Engineer: The target is a conserved domain protein from Ruminococcus: MCRKAGIKADRFTAALAKAVRGYEEVPISEIKRRIEAGEFILQGNITDGEVLKRLLSLYGKFTAEGLECQLYAGDEPCEVQYFKNLLESYKETEEWTEYIMDIEARENDEE

The starting nanobody, numbered sequentially rather than by an antibody scheme, is: QGQLVESGGGLVQPGGSLRLSCADAGDNFRFYDYAWYRQAPGKERELVARILVIGFARYADFVKGRFTISRDNAKSTLYLQMNSLKPEDTAMYYCARVPNVEYGVAYWGQGTRVTVSA

Here is the predicted structure of the unmutated complex.
């Protein structure tokens, strides 16, 4: 199973709930329960660039509202910069893969 | 944040090999991309190789398969294996934490000198 990326926050606010519900259809009461239980508010596969973008967006909104929040790679606390670097890594490797596939397609045109 | 310390440079004959090391004393080595740059006298500093957080490596065209960049996250150390060295590889070699996003800042080491001479 791929490692999960996630975010936790120290307290519930209406702004937090609105931001989370922009990405996941979940009752407000469940969001509150996750926060109070110390569980991840939102998480997903760390290799999924869209998951990372959502977590970064939430991190930005939470910190702009003065909330204390923490990003995670699996169970390990991590920095915003790590997720940004992962996104750039995925983008760069995708571009390289597309480039190689284009070259191979031109060289092997009988398919 | 950290301090980058390069080592492993020296004088070598054409066709020889060297392995450069770069220790990062800072925390969170595994979270960042790293790179080797070089600067020959009278020239601008140029990228030699870059290794991403996911371990994928890219090389400048002049490397042509002769160098291999690697990282050991457990030891917080970056390496550059240089084979088939040529006189034009003579330069100061620097490791760097590569800026990638709006908050990234490149940190340079002091450099290690590589001289390739007959």
């Amino acid at each position: 199973m791929c490692r999960k990326a996630g975010i936790k926050a120290d307290r519930f606010t209406a702004a937090l709930a609105k931001a989370v519900r922009g990405y996941e259809e979940v009752p407000i009461s469940e969001i509150k329960r996750r926060i109070e239980a110390g569980e991840f508010i939102l998480q997903g596969n760390i290799t999924d660039g869209e998951v990372l973008k959502r977590l970064l967006s939430l991190y930005g909104k939470f910190t702009a509202e003065g909330l204390e929040c923490q990003l995670y790679a699996g169970d390990e606390p991590c920095e915003v910069q790590y997720f940004k670097n992962l996104l750039e890594s995925y983008k760069e490797t995708e571009e390289w893969t597309e480039y190689i596939m284009d070259i191979e397609a031109r060289e092997n045109d009988e398919e | 944040q950290g301090q980058l310390v390069e080592s492993g440079g020296g004088l070598v004959q054409p066709g020889g090999s060297l392995r450069l090391s770069c220790a990062d004393a800072g925390d969170n080595f595994r979270f960042y991309d790293y790179a080797w740059y070089r600067q020959a006298p009278g020239k601008e500093r140029e990228l030699v190789a870059r290794i991403l957080v996911i371990g994928f490596a890219r090389y400048a065209d002049f490397v042509k398969g002769r160098f291999t960049i690697s990282r050991d996250n457990a030891k917080s150390t970056l390496y550059l294996q240089m084979n088939s060295l040529k006189p034009e590889d003579t330069a100061m070699y620097y490791c760097a934490r590569v800026p990638n996003v709006e908050y990234g800042v490149a940190y340079w080491g002091q450099g290690t000198r590589v001289t390739v001479s007959a």

Analyst: All structures and binding outcomes here are computed predictions, not measurements.

Engineer: Would you expect Val98→Ile/Asn100→Asp to loosen this binder's hold on the target?

Analyst: No, the predicted hold tightens, and this becomes the running best. Both changes lie in the CDR3 loop, where position 98 makes no lasting target contact before or after. Asn100 grazes the target's Gln81, Asn85 and Glu88, whereas Asp100 has no stable partner, and the binder's Val101 now rests against Glu88. The loop may settle differently, but neither change can be credited alone.

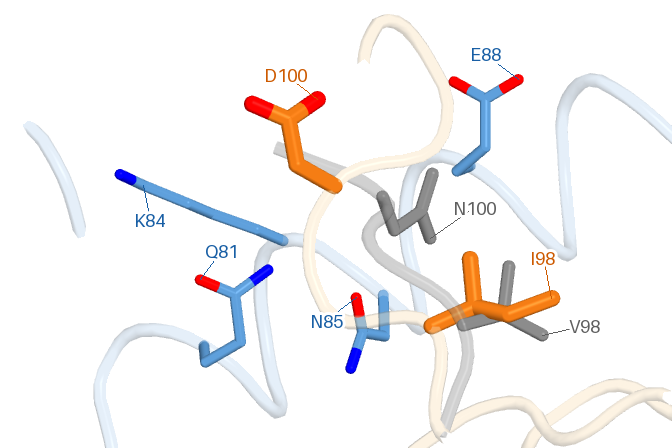
Val98→Ile/Asn100→Asp, with old side chains gray, new ones orange, and target Gln81, Lys84, Asn85 and Glu88 blue. The close-ups each come from a single predicted structure, whose polar contacts are dashed; only those that persist from model to model count as bonds in the text.

Engineer: Does Arg58→Tyr gain or lose affinity compared with the running best?

Analyst: It loses a great deal of predicted affinity. Arg58, in CDR2, forms a salt bridge with the target's Glu92 and lies against its Trp96. The variant cannot be placed reliably on the target. Tyrosine could plausibly sit against tryptophan, but it has no positive charge to pair with glutamate.

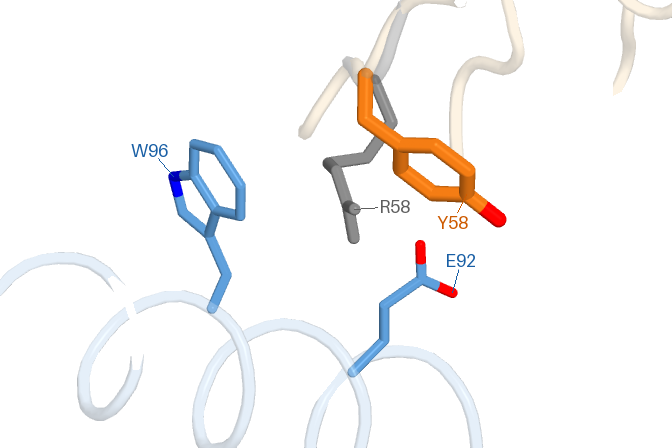
Arg58→Tyr overlaid on the earlier design's pose, beside target Glu92 and Trp96.

Engineer: Does the Asn28→Ser design bind less well than the running best?

Analyst: No, it is predicted to bind better, and the change is kept. At this CDR1 position, asparagine and serine both hydrogen-bond to the target's Glu79. The shorter side chain may make that bond more easily, though the contacts themselves do not explain the gain.

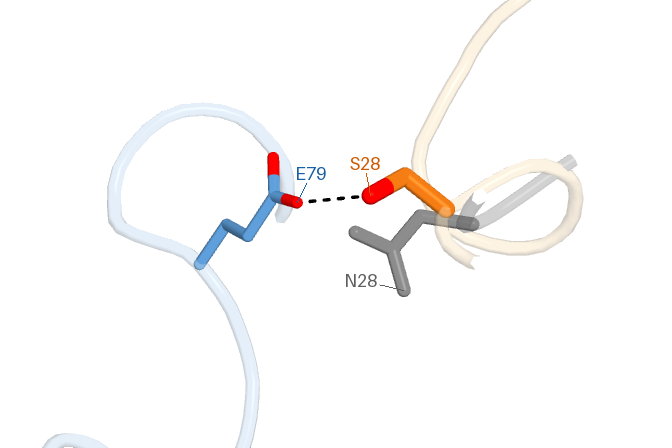
Asn28→Ser beside target Glu79.

Engineer: What would you anticipate from Phe31→Met/Val101→Lys?

Analyst: A steep decline in predicted binding. Met31 keeps phenylalanine's CDR1 contacts, lying against the target's Cys78, Glu79 and Tyr82 with a backbone hydrogen bond to Asn85. Lys101 loses valine's contact with target Glu88 and forms no salt bridge in return. A flexible methionine may fill the site less well than a ring, but either change could be responsible.

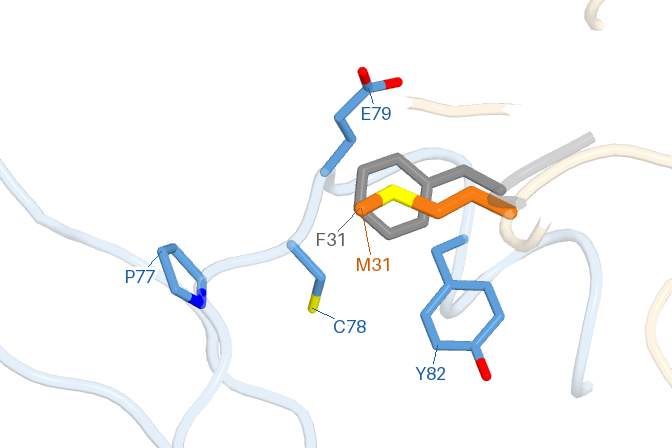
Phe31→Met beside target Pro77, Cys78, Glu79 and Tyr82.

Engineer: Would you expect Tyr32→Phe/Leu52→Trp to loosen the hold?

Analyst: Yes, the modelled hold loosens sharply, leaving no dependable bound arrangement. Tyr32 in CDR1 hydrogen-bonds to target Glu79 and leans on Gln81, while Leu52 in CDR2 meets the target helix at Ser89 and Glu92. Phenylalanine lacks tyrosine's bonding hydroxyl, and tryptophan may crowd the helix. This design cannot separate those effects.

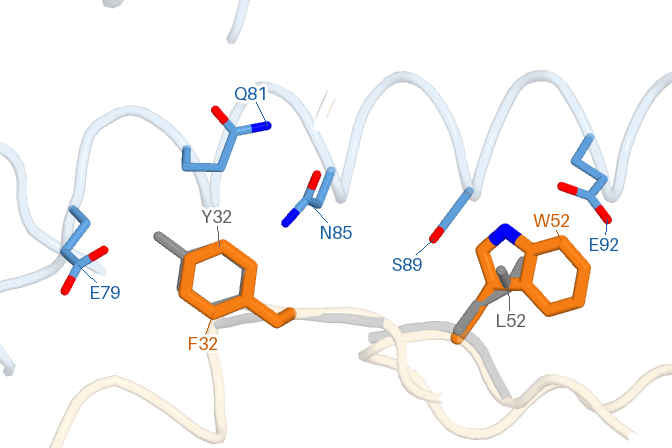
Tyr32→Phe/Leu52→Trp overlaid on the earlier pose, with target Glu79, Gln81, Ser89 and Glu92.

Engineer: Explain whether Val53→Tyr gains or loses affinity.

Analyst: It loses heavily in the predictions. Val53, in CDR2, nestles against the target's Tyr82, Asn85 and Leu86. With tyrosine there, no convincing complex emerges, which suggests that this partly hydrophobic patch has little room for a large ring.

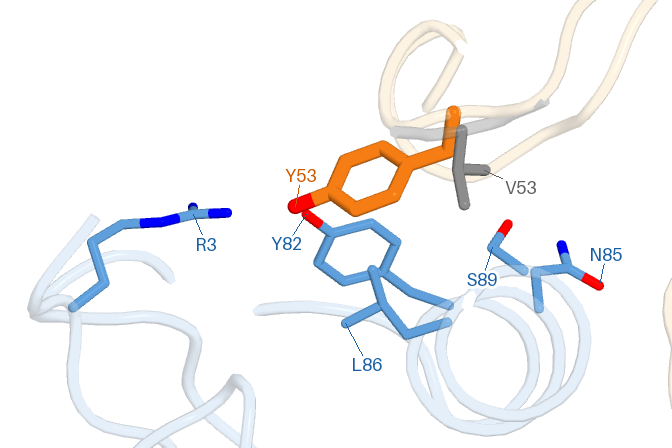
Val53→Tyr overlaid on the earlier pose, with target Tyr82, Asn85, Leu86 and Ser89.

Engineer: Does Val53→Ser/Phe56→Ile bind less well than the running best?

Analyst: Yes, it is predicted to bind far less well, and its placement is uncertain. Serine offers less nonpolar surface than valine to the target's Tyr82 and Leu86. Further along CDR2, isoleucine replaces a flat ring that lies against target Thr93 and Trp96. Either loss of packing could account for the result.

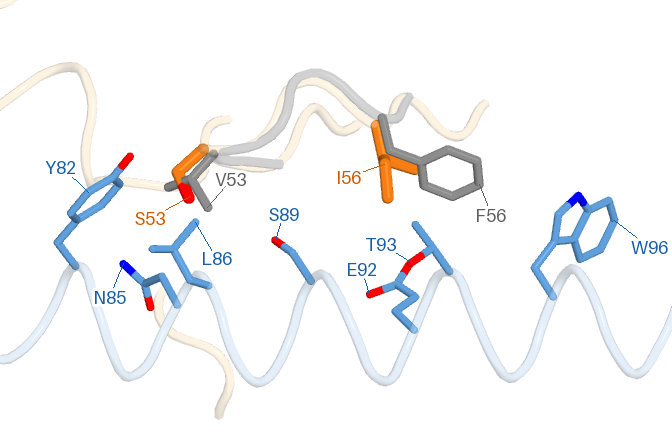
Val53→Ser/Phe56→Ile overlaid on the earlier pose, with target Tyr82, Leu86, Thr93 and Trp96.

Engineer: What outcome would you anticipate for Arg30→Leu/Arg50→Ala?

Analyst: A large decline in computed binding, with no trustworthy bound structure. In the running best, Arg30 in CDR1 forms a salt bridge with target Glu76, and Arg50 in CDR2 does so with target Glu92. Neutral replacements probably cost the binder its charge pairing at both ends of this acidic site.

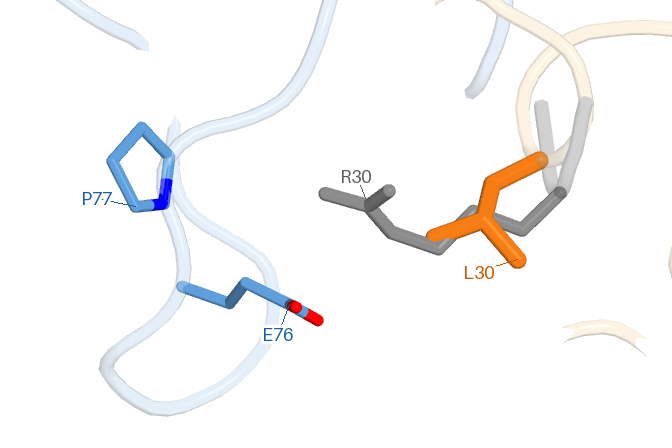
Arg30→Leu overlaid on the earlier pose, beside target Glu76 and Pro77.

Engineer: Would Arg50→His alone loosen the hold?

Analyst: Yes, the predicted hold is much looser, and the binder finds no clear position. Histidine is shorter than arginine and mostly uncharged at neutral pH, so it probably cannot sustain the salt bridge to target Glu92. In this background, Arg50 matters even with the binder's Arg30 intact.

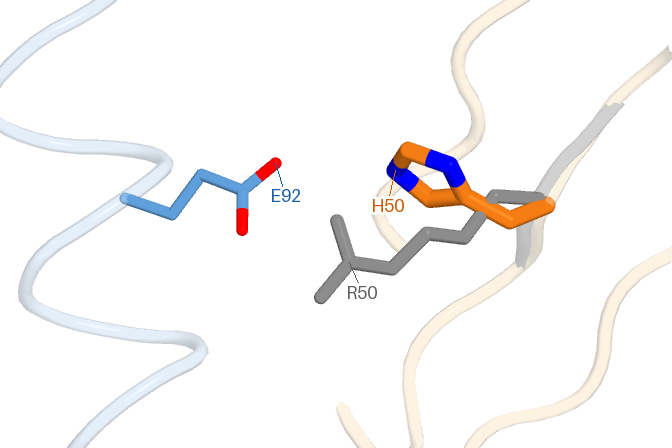
Arg50→His overlaid on the earlier pose, beside target Glu92.

Engineer: Does Phe31→Gln/Asp100→Asn gain or lose affinity?

Analyst: It loses much of its predicted affinity, and its contacts cannot be assigned reliably. Glutamine puts a polar amide where the ring covers the target's Cys78, Glu79 and Tyr82. Asp100 only brushes target Gln81, so the missing ring is the likelier cause, although restoring Asn100 also undoes part of an earlier improved design.

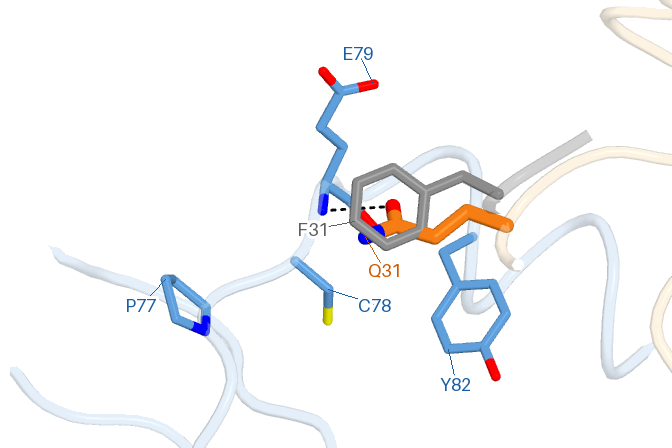
Phe31→Gln beside target Pro77, Cys78, Glu79 and Tyr82.

Engineer: Does Phe31→Glu by itself bind less well than the running best?

Analyst: Yes, far less well in the predictions, with no credible complex. This isolates position 31. Glutamate removes the aromatic surface facing the target's Cys78 and Tyr82, and it would bring a negative charge close to Glu79. Lost packing and repulsion may both contribute.

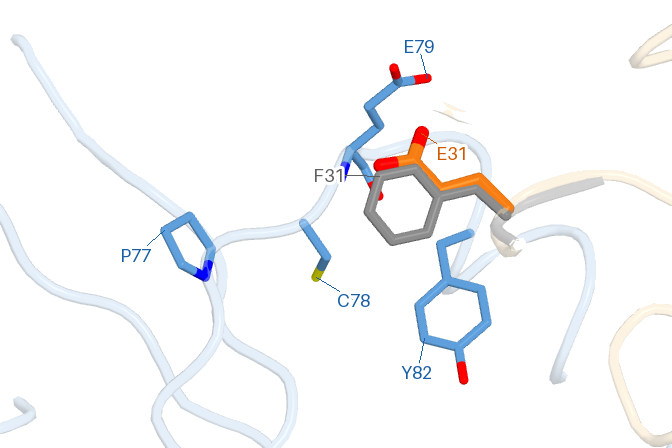
Phe31→Glu overlaid on the earlier pose, with target Cys78, Glu79 and Tyr82.

Engineer: What would you anticipate from Leu52→Asn/Pro99→Gln?

Analyst: An improvement in predicted binding, making this the running best. Leucine merely rests on the target's Ser89 and Glu92, whereas Asn52 hydrogen-bonds to both and stays snug against Ser89. In CDR3, Gln99 gives up the backbone hydrogen bond of Pro99 to target Gln81 and only skims Gln81 and Asn85.

Elsewhere, the binder's Arg30 gains packing against target Glu76, while Ser28 loses its bond to target Glu79 and Phe56 its contact with target Thr93. Matching a polar amide to a polar stretch of helix is a plausible source of the gain, but Gln99 may share the credit.

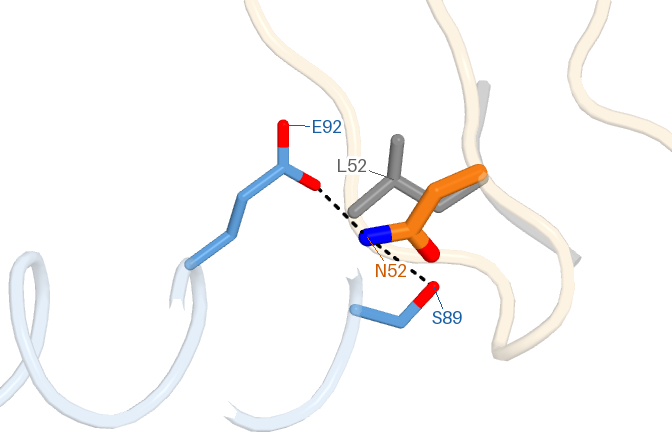
Leu52→Asn beside target Ser89 and Glu92.

Engineer: Would you expect Ser28→Thr/Tyr32→Leu to loosen the hold?

Analyst: Yes, the modelled hold loosens. Thr28 loses serine's faint contact with target Glu79. Leu32 gives up tyrosine's hydrogen bond to Glu79 and its packing on Glu79 and Gln81, only just reaching the target's Gln81 and Asn85. The binder's Phe31 also shifts contact from target Glu79 to Glu76, so CDR1 seems to lose its grip around Glu79.

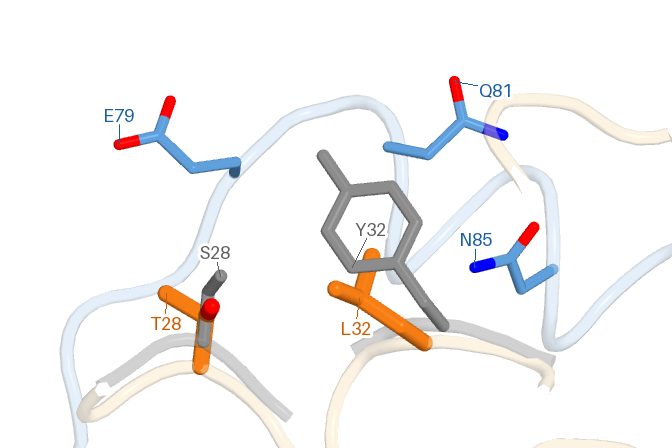
Ser28→Thr/Tyr32→Leu beside target Glu79, Gln81 and Asn85.

Engineer: Explain whether Phe31→Trp/Tyr32→Leu gains or loses affinity.

Analyst: It loses predicted affinity. Trp31 keeps phenylalanine's contacts and extends to target Glu76, but Leu32 retains only the packing on target Gln81. The binder's Ser28 regains its bond to target Glu79, while Arg30 loses packing on target Glu76 and Asn52 its bond to target Ser89. The larger ring may fail to offset the missing tyrosine, or may itself disturb the fit.

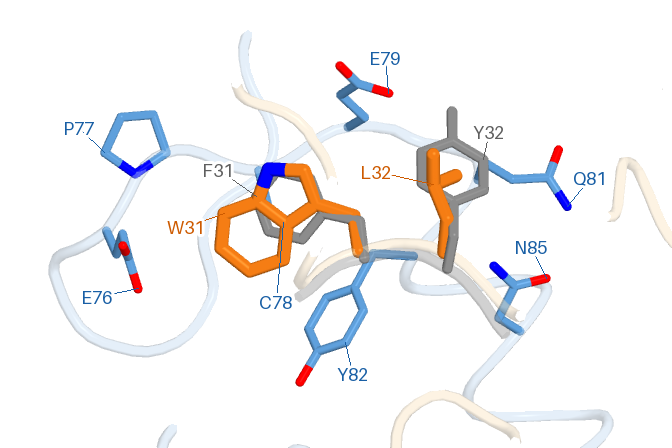
Phe31→Trp/Tyr32→Leu with target Glu76, Cys78, Glu79, Gln81 and Tyr82.

Engineer: Does Ser28→Asn/Asn52→Gly bind less well than the running best?

Analyst: Yes, it is predicted to bind less well. Asn28 bonds to and presses against target Glu79, and the binder's Phe56 recovers contact with target Thr93. Gly52, however, loses the hydrogen bonds to target Ser89 and Glu92, keeping only a slight touch on Ser89. That suggests the amide at 52 is useful, though asparagine was also the poorer choice at 28 earlier.

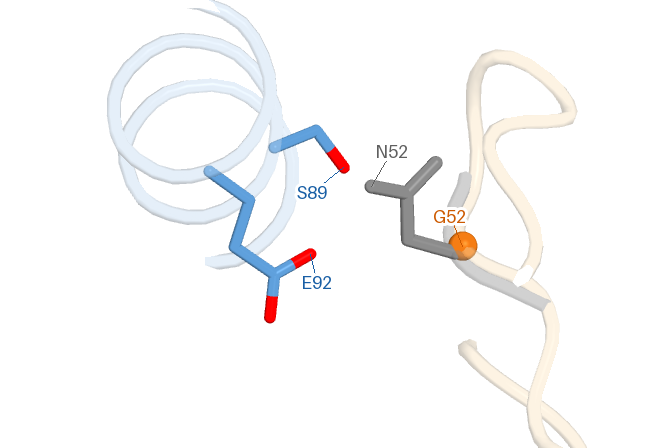
Asn52→Gly beside target Ser89 and Glu92.

Engineer: What would you anticipate from Phe31→Arg/Tyr32→Arg?

Analyst: A severe decline in predicted binding, with no well-defined complex. The change removes the rings that cover the target's Cys78, Glu79, Gln81 and Tyr82. Even beside acidic residues, flexible positive side chains apparently cannot substitute for that aromatic fit.

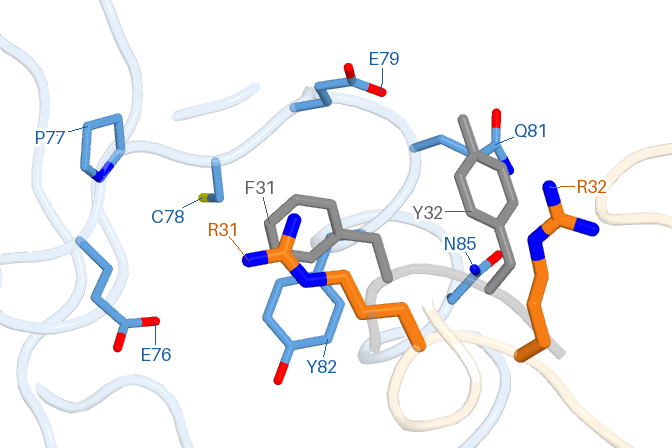
Phe31→Arg/Tyr32→Arg with target Glu76, Cys78, Glu79, Gln81 and Tyr82.

Engineer: Would Val53→Glu loosen the hold?

Analyst: Yes, it is expected to loosen greatly, and the binder has no reliable placement. Glutamate would push a charge into valine's seat against the target's Tyr82, Asn85 and Leu86. Together with the tyrosine and serine designs, this points to a preference for a compact, nonpolar side chain.

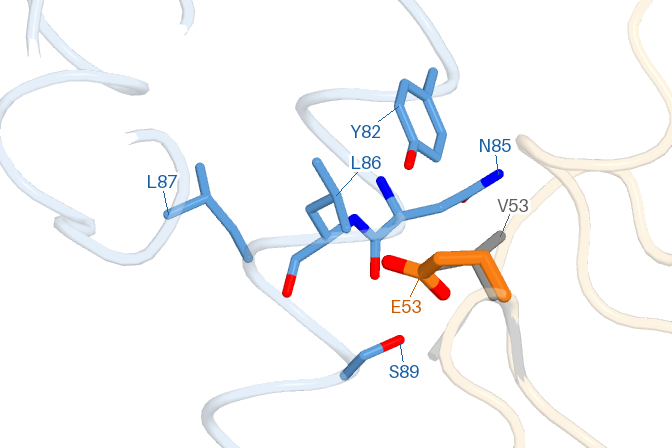
Val53→Glu overlaid on the earlier pose, with target Tyr82, Asn85 and Leu86.

Engineer: Does Ser28→Tyr/Tyr32→Gln gain or lose affinity?

Analyst: It loses predicted affinity by a wide margin. Tyr28 finds no steady partner where serine grazes target Glu79. Gln32 loses tyrosine's hold on the target's Glu79 and Gln81 and merely brushes Asn85, while the binder's Phe31 again trades target Glu79 for Glu76. Polarity alone seems insufficient at 32, though bulk at 28 may also hurt.

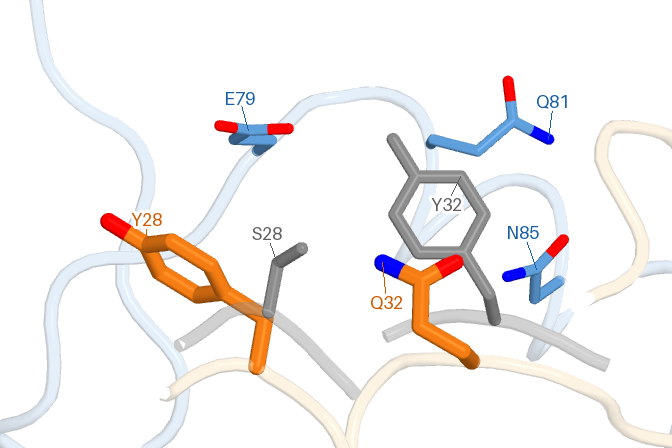
Ser28→Tyr/Tyr32→Gln beside target Glu79, Gln81 and Asn85.

Engineer: Which design is best overall?

Analyst: The one carrying Asn28→Ser/Leu52→Asn/Val98→Ile/Pro99→Gln/Asn100→Asp. It is predicted to bind far better than the start, with moderate confidence in its modelled interface. Its sequence is: QGQLVESGGGLVQPGGSLRLSCADAGDSFRFYDYAWYRQAPGKERELVARINVIGFARYADFVKGRFTISRDNAKSTLYLQMNSLKPEDTAMYYCARIQDVEYGVAYWGQGTRVTVSA

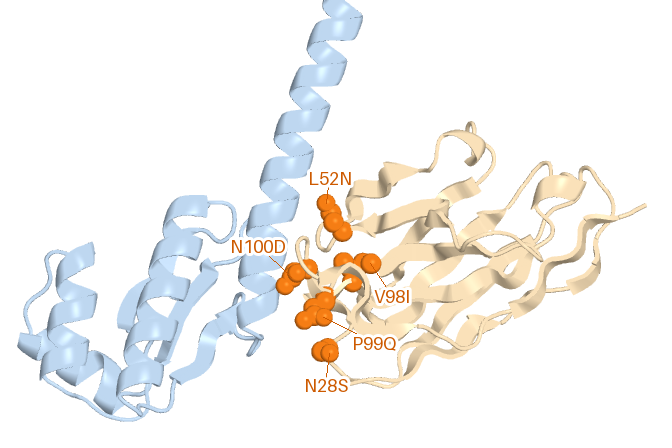
The whole final complex, with the target pale blue, the binder pale orange and side chains that differ from the start as orange spheres.

Engineer: What does this target want from a binder?

Analyst: The predictions favor aromatic CDR1 residues where the target's loop meets its helix: Phe31 against Cys78, Glu79 and Tyr82, and Tyr32 bonding to Glu79 while resting on Gln81. Beside them, the binder's Arg30 pairs with target Glu76, and serine is preferred over asparagine at 28.

Along the helix, they favor compact, nonpolar Val53 against target Tyr82 and Leu86, and apparently a small hydrogen-bonding residue such as Asn52 facing target Ser89 and Glu92. Further packing comes from Ile54 on target Ser89 and Tyr90, Phe56 on target Glu92 and Trp96, and Val101 on target Glu88.

The predictions argue against charge at binder position 31, losing the tyrosine at 32, and bulk or polarity at 53. They also counsel keeping the binder's Arg50 and Arg58: neither makes a steady contact in the final model, but changing either one alone sharply weakens predicted binding in earlier designs.